# Substitutions in a minibinder designed against ZapA

The target was the bacterial cell division protein ZapA.

Target sequence: MEESINRVRVVIAGDEYQIKGNASAEIITQITDYLNGKIEEAGKGIASKERYKQAILAAVNITAELFDVQKRLVENQDKLEKMVFKAKEFSETLENTVG

Starting binder sequence: MSLRKRLRSRENILKLALQILIGILQLGDPPPEGERTEIDINFSKDPNGDTKGSATVRVVPKEKN

The two are predicted to dock like this:
Amino acid sequence: MEESINRVRVVIAGDEYQIKGNASAEIITQITDYLNGKIEEAGKGIASKERYKQAILAAVNITAELFDVQKRLVENQDKLEKMVFKAKEFSETLENTVG
Amino acid sequence: MSLRKRLRSRENILKLALQILIGILQLGDPPPEGERTEIDINFSKDPNGDTKGSATVRVVPKEKN
């Protein structure tokens, strides 16, 4: 069976692109909608002819969100590891005390 | 869906959006007549079962077929 390859035409910042690959149309739409929303949001107060500045500001905002998500991932993993370590330490303490 | 899975999913979307945007910025000008801009988005699973995606942007000739 051939692996599914999708081709989807999308509009990003007013220009048309073709996206292809094994990503579903739903995911492609989600990514392009998110990206367009960020470019539009960043473009408030910037003249429409300054497209590269709109895109750069959007990239800065997306990078900030990415950093926050990655920070939350690290915090979540650290919390889980500390809970596992404490549980293991407690179990070993009980075994040694009783035994 | 667990918090870790939601954060990973959002992380993937953010990375792909940024890769696409940076790729478009690096191209600069629109492609010349007879060419088009394509965006490749591909997913695979890493050993932990998490979905991993990548995106690239390139200019290719239009198909003559």
């Amino acid at each position: 069976m051939e692996e599914s390859i999708n081709r989807v035409r999308v509009v990003i910042a007013g220009d048309e692109y073709q996206i292809k690959g094994n990503a579903s149309a739903e995911i492609i739409t989600q990514i392009t909608d998110y990206l367009n929303g960020k470019i539009e949001e960043a473009g408030k107060g910037i003249a429409s002819k300054e497209r590269y500045k709109q895109a750069i500001l959007a990239a800065v905002n997306i990078t900030a969100e990415l950093f926050d998500v990655q920070k939350r991932l690290v915090e979540n993993q650290d919390k889980l590891e500390k809970m596992v370590f404490k549980a293991k330490e407690f179990s070993e303490t009980l075994e040694n005390t009783v035994g | 869906m667990s918090l870790r899975k939601r954060l990973r999913s959002r992380e993937n979307i953010l990375k792909l959006a940024l890769q696409i945007l940076i790729g478009i910025l690096q191209l600069g000008d629109p492609p010349p007549e007879g060419e088009r801009t394509e965006i490749d988005i591909n997913f695979s699973k890493d050993p932990n079962g998490d979905t991993k995606g990548s995106a690239t942007v390139r200019v290719v000739p239009k198909e003559k077929n």

The structures and all effects on binding described here were computed by a predictive model rather than measured.

## Along the binder helix

Round 1 applied R4->N/R58->K to the starting design and left the modelled interaction essentially unchanged. Near the start of the binder helix, R4 had only grazed target L73 and N76, whereas N4 formed a hydrogen bond with N76. On the binder's second strand, K58 kept a positive charge close to target K20, so any repulsion there probably persisted. The starting design remained the incumbent, the best design so far, on which the next round was built.

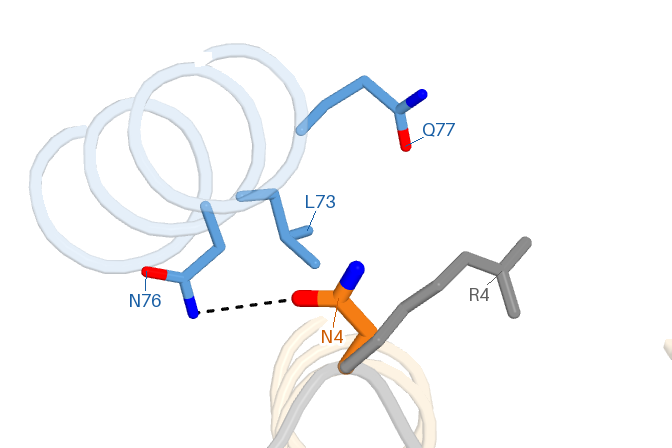
R4->N is shown near target L73, N76 and Q77, with the old side chain gray, the new one orange and target residues blue. Throughout, dashed lines are the polar contacts of just the one model drawn; the description keeps to bonds found in a majority of the models.

In round 2, L14->Q/A17->V had a neutral predicted effect and was not retained. Binder L14, in the middle of the helix, had packed against target Y34, E65, L66 and V69. The polar Q14 kept E65 and L66 and touched I62 in place of the others, while V17 added target L35 to the alanine's contact with Y34. The salt bridge between binder R10 and target E65 disappeared, so favorable and unfavorable changes may have cancelled.

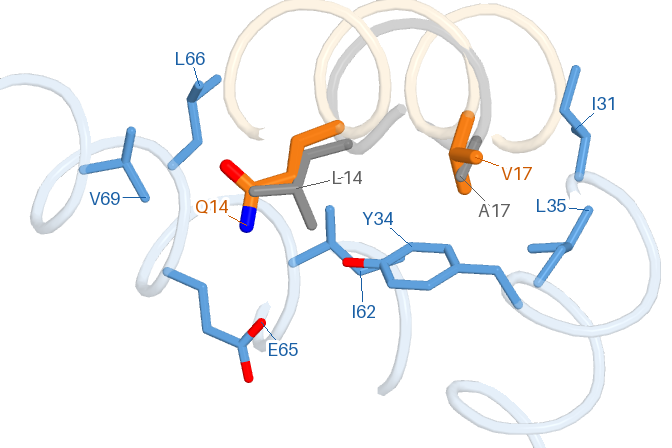
L14->Q/A17->V is shown among target Y34, L35, I62, E65, L66 and V69.

L25->N, in round 3, produced neither a predicted gain nor a loss, and the incumbent stood. At the far end of the helix, the leucine had rested on target Y52 and A55, and the asparagine reached only Y52. That a polar residue was tolerated suggested that this position depended little on hydrophobic burial.

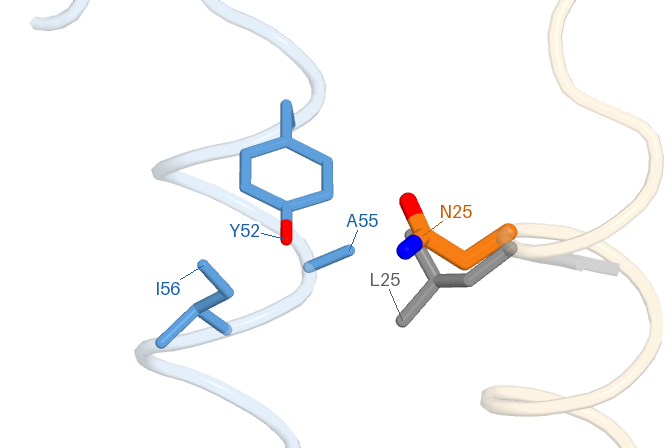
L25->N is shown beside target Y52, A55 and I56.

With L21->M in round 4, the design was about as likely to bind as before, by the model, so leucine stayed. Binder L21 had occupied a nonpolar patch formed by target L35, A55, A58 and A59. Methionine kept L35 and A55 and exchanged the other alanines for I39. A flexible hydrophobic chain could apparently settle differently in this patch at little cost.

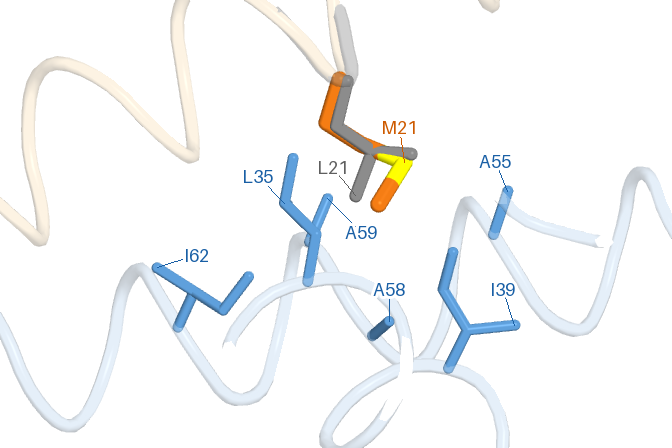
L21->M is shown with target L35, I39, A55, A58 and A59.

Round 5 introduced L21->K/E38->D, and the modelled interaction became weaker. K21 lay against target L35, I39, A55 and A59, placing a charge among side chains that could not compensate it. On the binder's first strand, E38 had formed a salt bridge with target R7, but the shorter D38 only brushed Q18. Either change could have been responsible, and both were discarded.

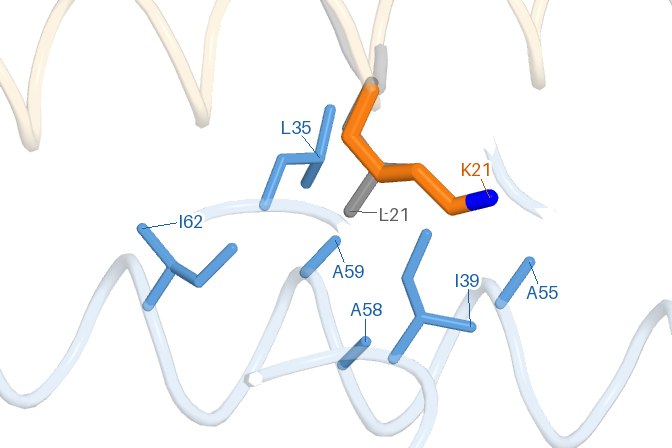
L21->K is shown among target L35, I39, A55 and A59.

Round 6 tested L14->I alone and gave a predicted gain, making this design the incumbent. Isoleucine kept the leucine's contacts with target Y34, E65 and L66 but not V69. Nearby, binder I13 began to pack on target Q30, while binder L21 lost target A55. The branch close to the backbone may have seated the helix more favorably, although the contacts alone did not explain the result.

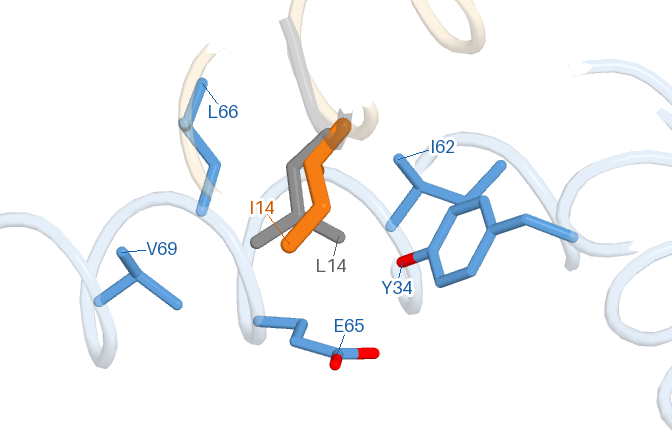
L14->I is shown with target Y34, E65, L66 and V69.

In round 7, L21->M/R36->Q made no appreciable difference to the modelled interaction and was set aside. M21 touched target L35 and I39, where the incumbent's leucine touched L35, A58 and A59. On the first strand, R36 had scarcely reached target Q18, and Q36 formed a hydrogen bond with target R9. As in round 1, a new peripheral hydrogen bond came with no net benefit, perhaps because exposed polar groups are already well satisfied by water.

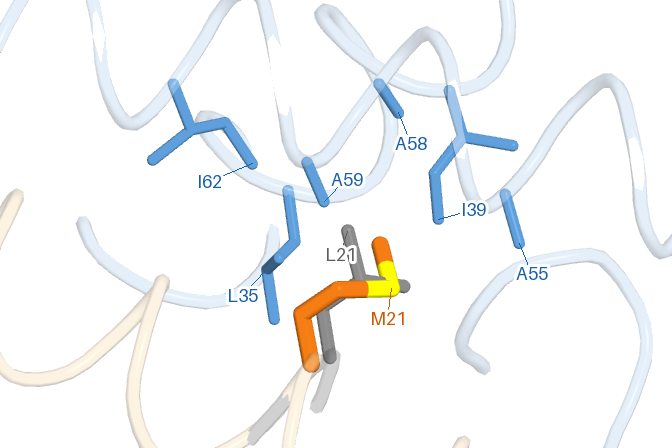
L21->M is shown against target L35, I39, A58 and A59.

## The helix and the adjoining strand

The predicted effect of A17->I/F43->S in round 8 was negative, and the incumbent was kept. Binder I17 extended from target Y34 to I31 and L35, but binder I13 lost target Q30 and I31, and binder I14 lost Y34. The larger residue may therefore have displaced its neighbors. At the end of the first strand, S43 preserved the backbone hydrogen bond to target N22 but gave up the phenylalanine's packing on A23 and I27. The costs of the two substitutions could not be separated.

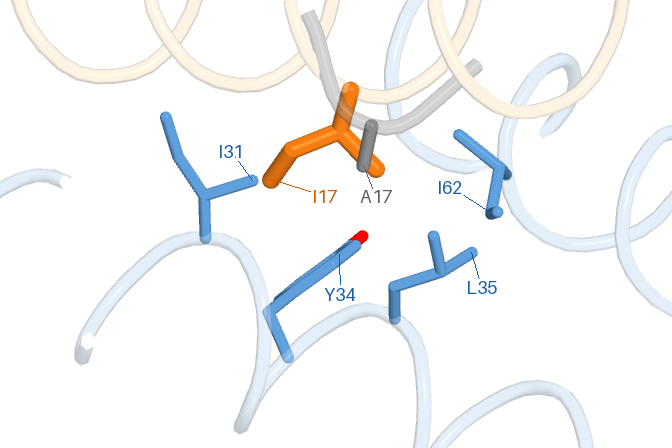
A17->I is shown beside target I31, Y34 and L35.

Round 9, L25->I/N42->Q, left predicted binding at about the same level, and neither substitution was carried forward. Binder I25 added target I56 to the contacts with Y52 and A55, again indicating little sensitivity at this end of the helix. On the strand, Q42 made only marginal contact around target G21 and N22, much as the asparagine had.

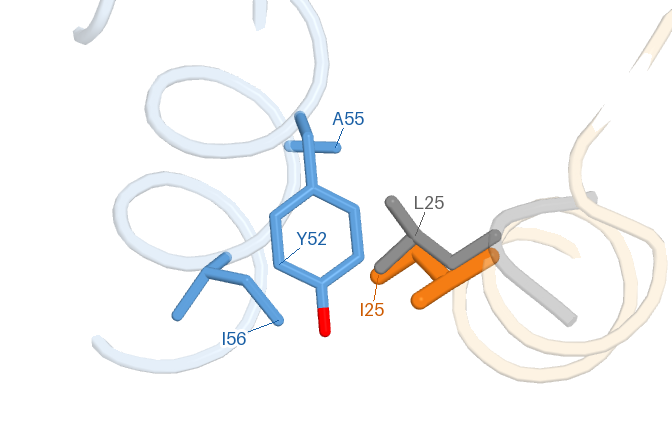
L25->I is shown with target Y52, A55 and I56.

The modelled interaction grew stronger with T37->V/N42->R in round 10, and both entered the incumbent. Binder V37 packed on target Y17 as the threonine had, but with a methyl group replacing the hydroxyl, which plausibly suited the aromatic ring while preserving a shape that favors strands. Binder R42 lay against target G21, which N42 had hardly reached. The contact changes were modest and did not reveal which substitution mattered more.

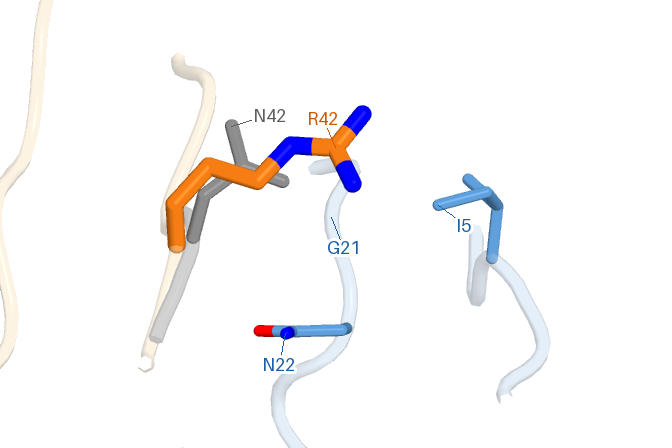
N42->R is shown near target I5, G21 and N22.

Round 11 combined L7->E/I14->L and resulted in a predicted loss, so both were dropped. Early in the helix, binder L7 had packed on target R72 and L73. E7 kept L73 and formed a salt bridge with R72, although binder R10 now also lay near that like-charged arginine. Restoring L14 added target I62 and V69 to the isoleucine's contacts. Since leucine had also been the less favorable residue in round 6, the reversion probably contributed despite its broader reach, and the effect of E7 remained unresolved.

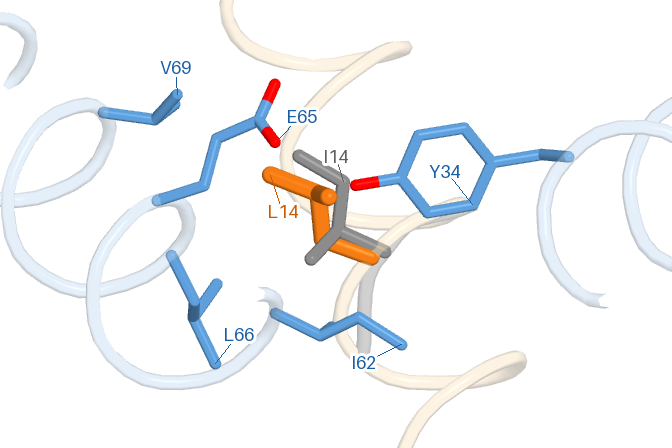
I14->L is shown among target Y34, I62, E65, L66 and V69.

After S9->F/F43->L in round 12, the design was more likely to bind, by the model, and it became the incumbent. Binder S9 had made no consistent contact, whereas F9 packed on target Q30, extending the surface covered by the helix. Binder L43 retained both the backbone hydrogen bond to target N22 and the packing on A23 and I27. The added aromatic contact or a better fit of leucine could each have accounted for the result.

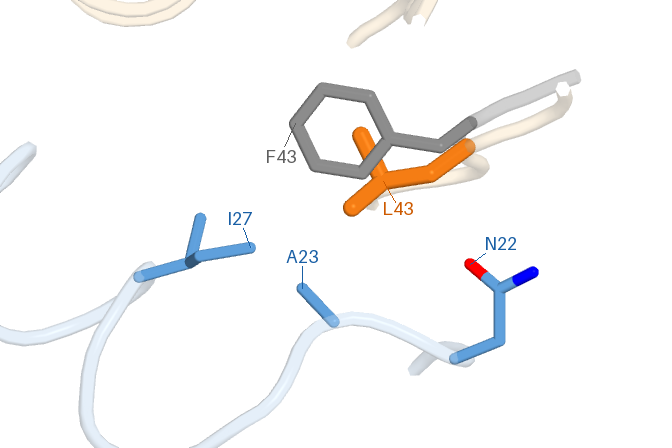
F43->L is shown with target N22, A23 and I27.

## The surface from target N22 to L35

In round 13, L16->A/P47->E weakened the modelled interaction and was rejected. Binder A16 still touched target I31 from the helix, but offered much less hydrophobic surface than leucine. Position 47, in a binder loop, made no consistent target contact with either residue. Thinner packing on I31 was a plausible cause, though removing the proline might also have loosened the binder's fold.

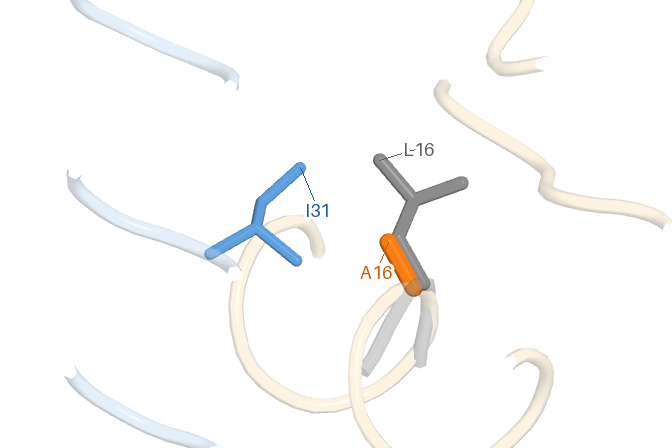
L16->A is shown beside target I31.

A predicted loss followed I13->K/A17->I in round 14, leaving the incumbent in place. Binder I13 had packed on target Q30 and I31, but the lysine held no stable contact. Binder I17 added target L35 to Y34, while binder F9, I14 and L16 lost target Q30, Y34 and I31, respectively. As in round 8, isoleucine at 17 coincided with disrupted packing nearby, but the charge at 13 could equally have been responsible.

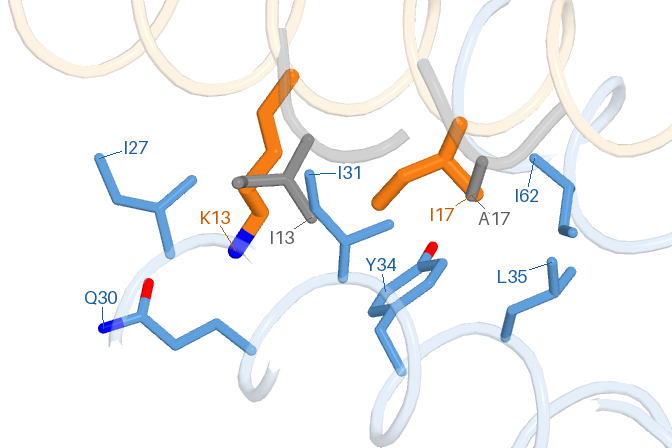
I13->K/A17->I is shown with target Q30, I31, Y34 and L35.

Round 15 restored two starting residues, R42->N/L43->F, with a negative predicted effect, so R42 and L43 were kept. In the incumbent, binder R42 only skimmed target E3, I5 and N22, whereas N42 formed a hydrogen bond with the N22 backbone. F43 had the same partners as L43. Binder R58 came close to target K20, a possible repulsion, but the local contacts did not explain the loss. The result implied that R42, L43 or their combination was beneficial.

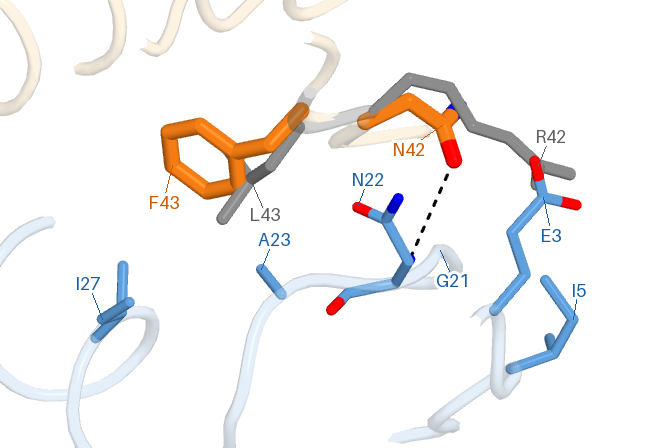
R42->N/L43->F is shown near target E3, I5, N22, A23 and I27.

## The ends of the helix

L25->V/E63->K, in round 16, was neutral in the prediction and was not adopted. The smaller binder V25 kept target Y52 and lost A55, in line with the earlier tolerance at this position. The charge reversal at 63 lay in a binder loop that had no lasting contact with the target before or after.

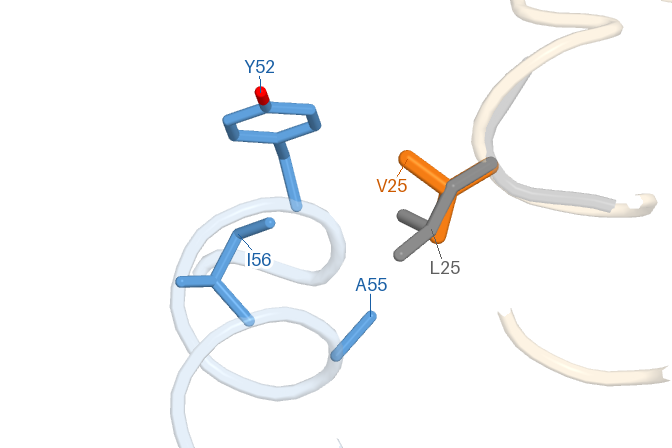
L25->V is shown beside target Y52, A55 and I56.

With L7->Y/V37->Y in round 17, the design became less likely to bind, by the model, and the incumbent was retained. Binder Y7 added target N76 to the leucine's contacts with R72 and L73. Binder Y37 packed on target Y17 as valine had, while further along the strand binder I41 lost target A23. The bulkier rings may have shifted the helix or strand, but neither was tested alone.

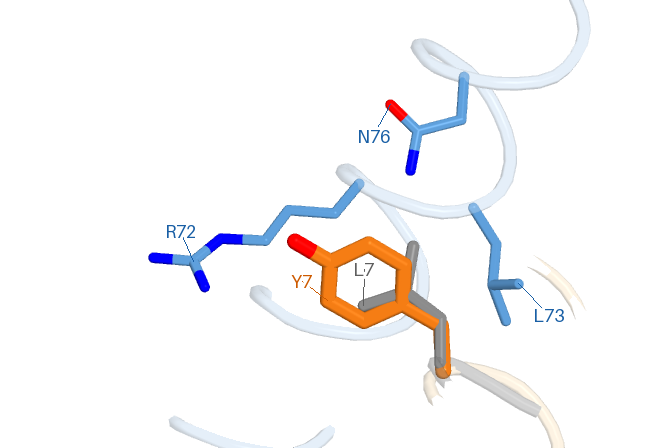
L7->Y is shown with target R72, L73 and N76.

## The resulting interface

The best design overall came from round 12 and carried S9->F/L14->I/T37->V/N42->R/F43->L. Its modelled interaction was far stronger than that of the starting design, and its interface was predicted with confidence.

Final binder sequence: MSLRKRLRFRENIIKLALQILIGILQLGDPPPEGERVEIDIRLSKDPNGDTKGSATVRVVPKEKN

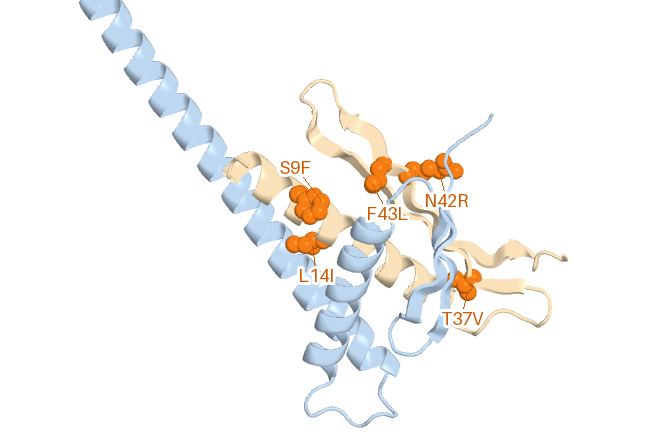
The whole final complex is shown with the target pale blue, the binder pale orange and the side chains that differ from the start as orange spheres.

The predictions favored a helix with a largely hydrophobic face. Binder I13 and L16 covered target I31, with F9 beside them on Q30, and I14 sat against target Y34, E65 and L66. Further along, binder L18, I20, L21 and I24 covered target I62, A59, L35, I12 and Y17. Isoleucine was preferred to leucine at 14, position 21 accepted leucine or methionine, and position 17 accommodated alanine or, in one pairing, valine. Position 25 tolerated polar and nonpolar residues alike. Toward the start of the helix, binder L7 packed on target R72 and L73, R10 formed a salt bridge with target E65, and E11 hydrogen-bonded to target Q70, although these polar contacts were never varied directly.

The favored design also paired a strand with the target's, using backbone hydrogen bonds from binder I39, I41 and L43 to target Q18, K20 and N22. Aliphatic side chains suited this strand, with V37 on target Y17 and L43 on target A23 and I27. Binder E38 formed a salt bridge with target K20, and the model preferred R42 with L43 over the starting pair.

The predictions argued against lysine at binder positions 13 or 21, isoleucine at 17, small residues at 16 or 43, aspartate at 38, glutamate or tyrosine at 7, and tyrosine at 37. Each was tested alongside another substitution, so these cautions remain provisional. Overall, the model favored well-fitted nonpolar side chains, and extra contacts or peripheral hydrogen bonds did not reliably bring a predicted gain.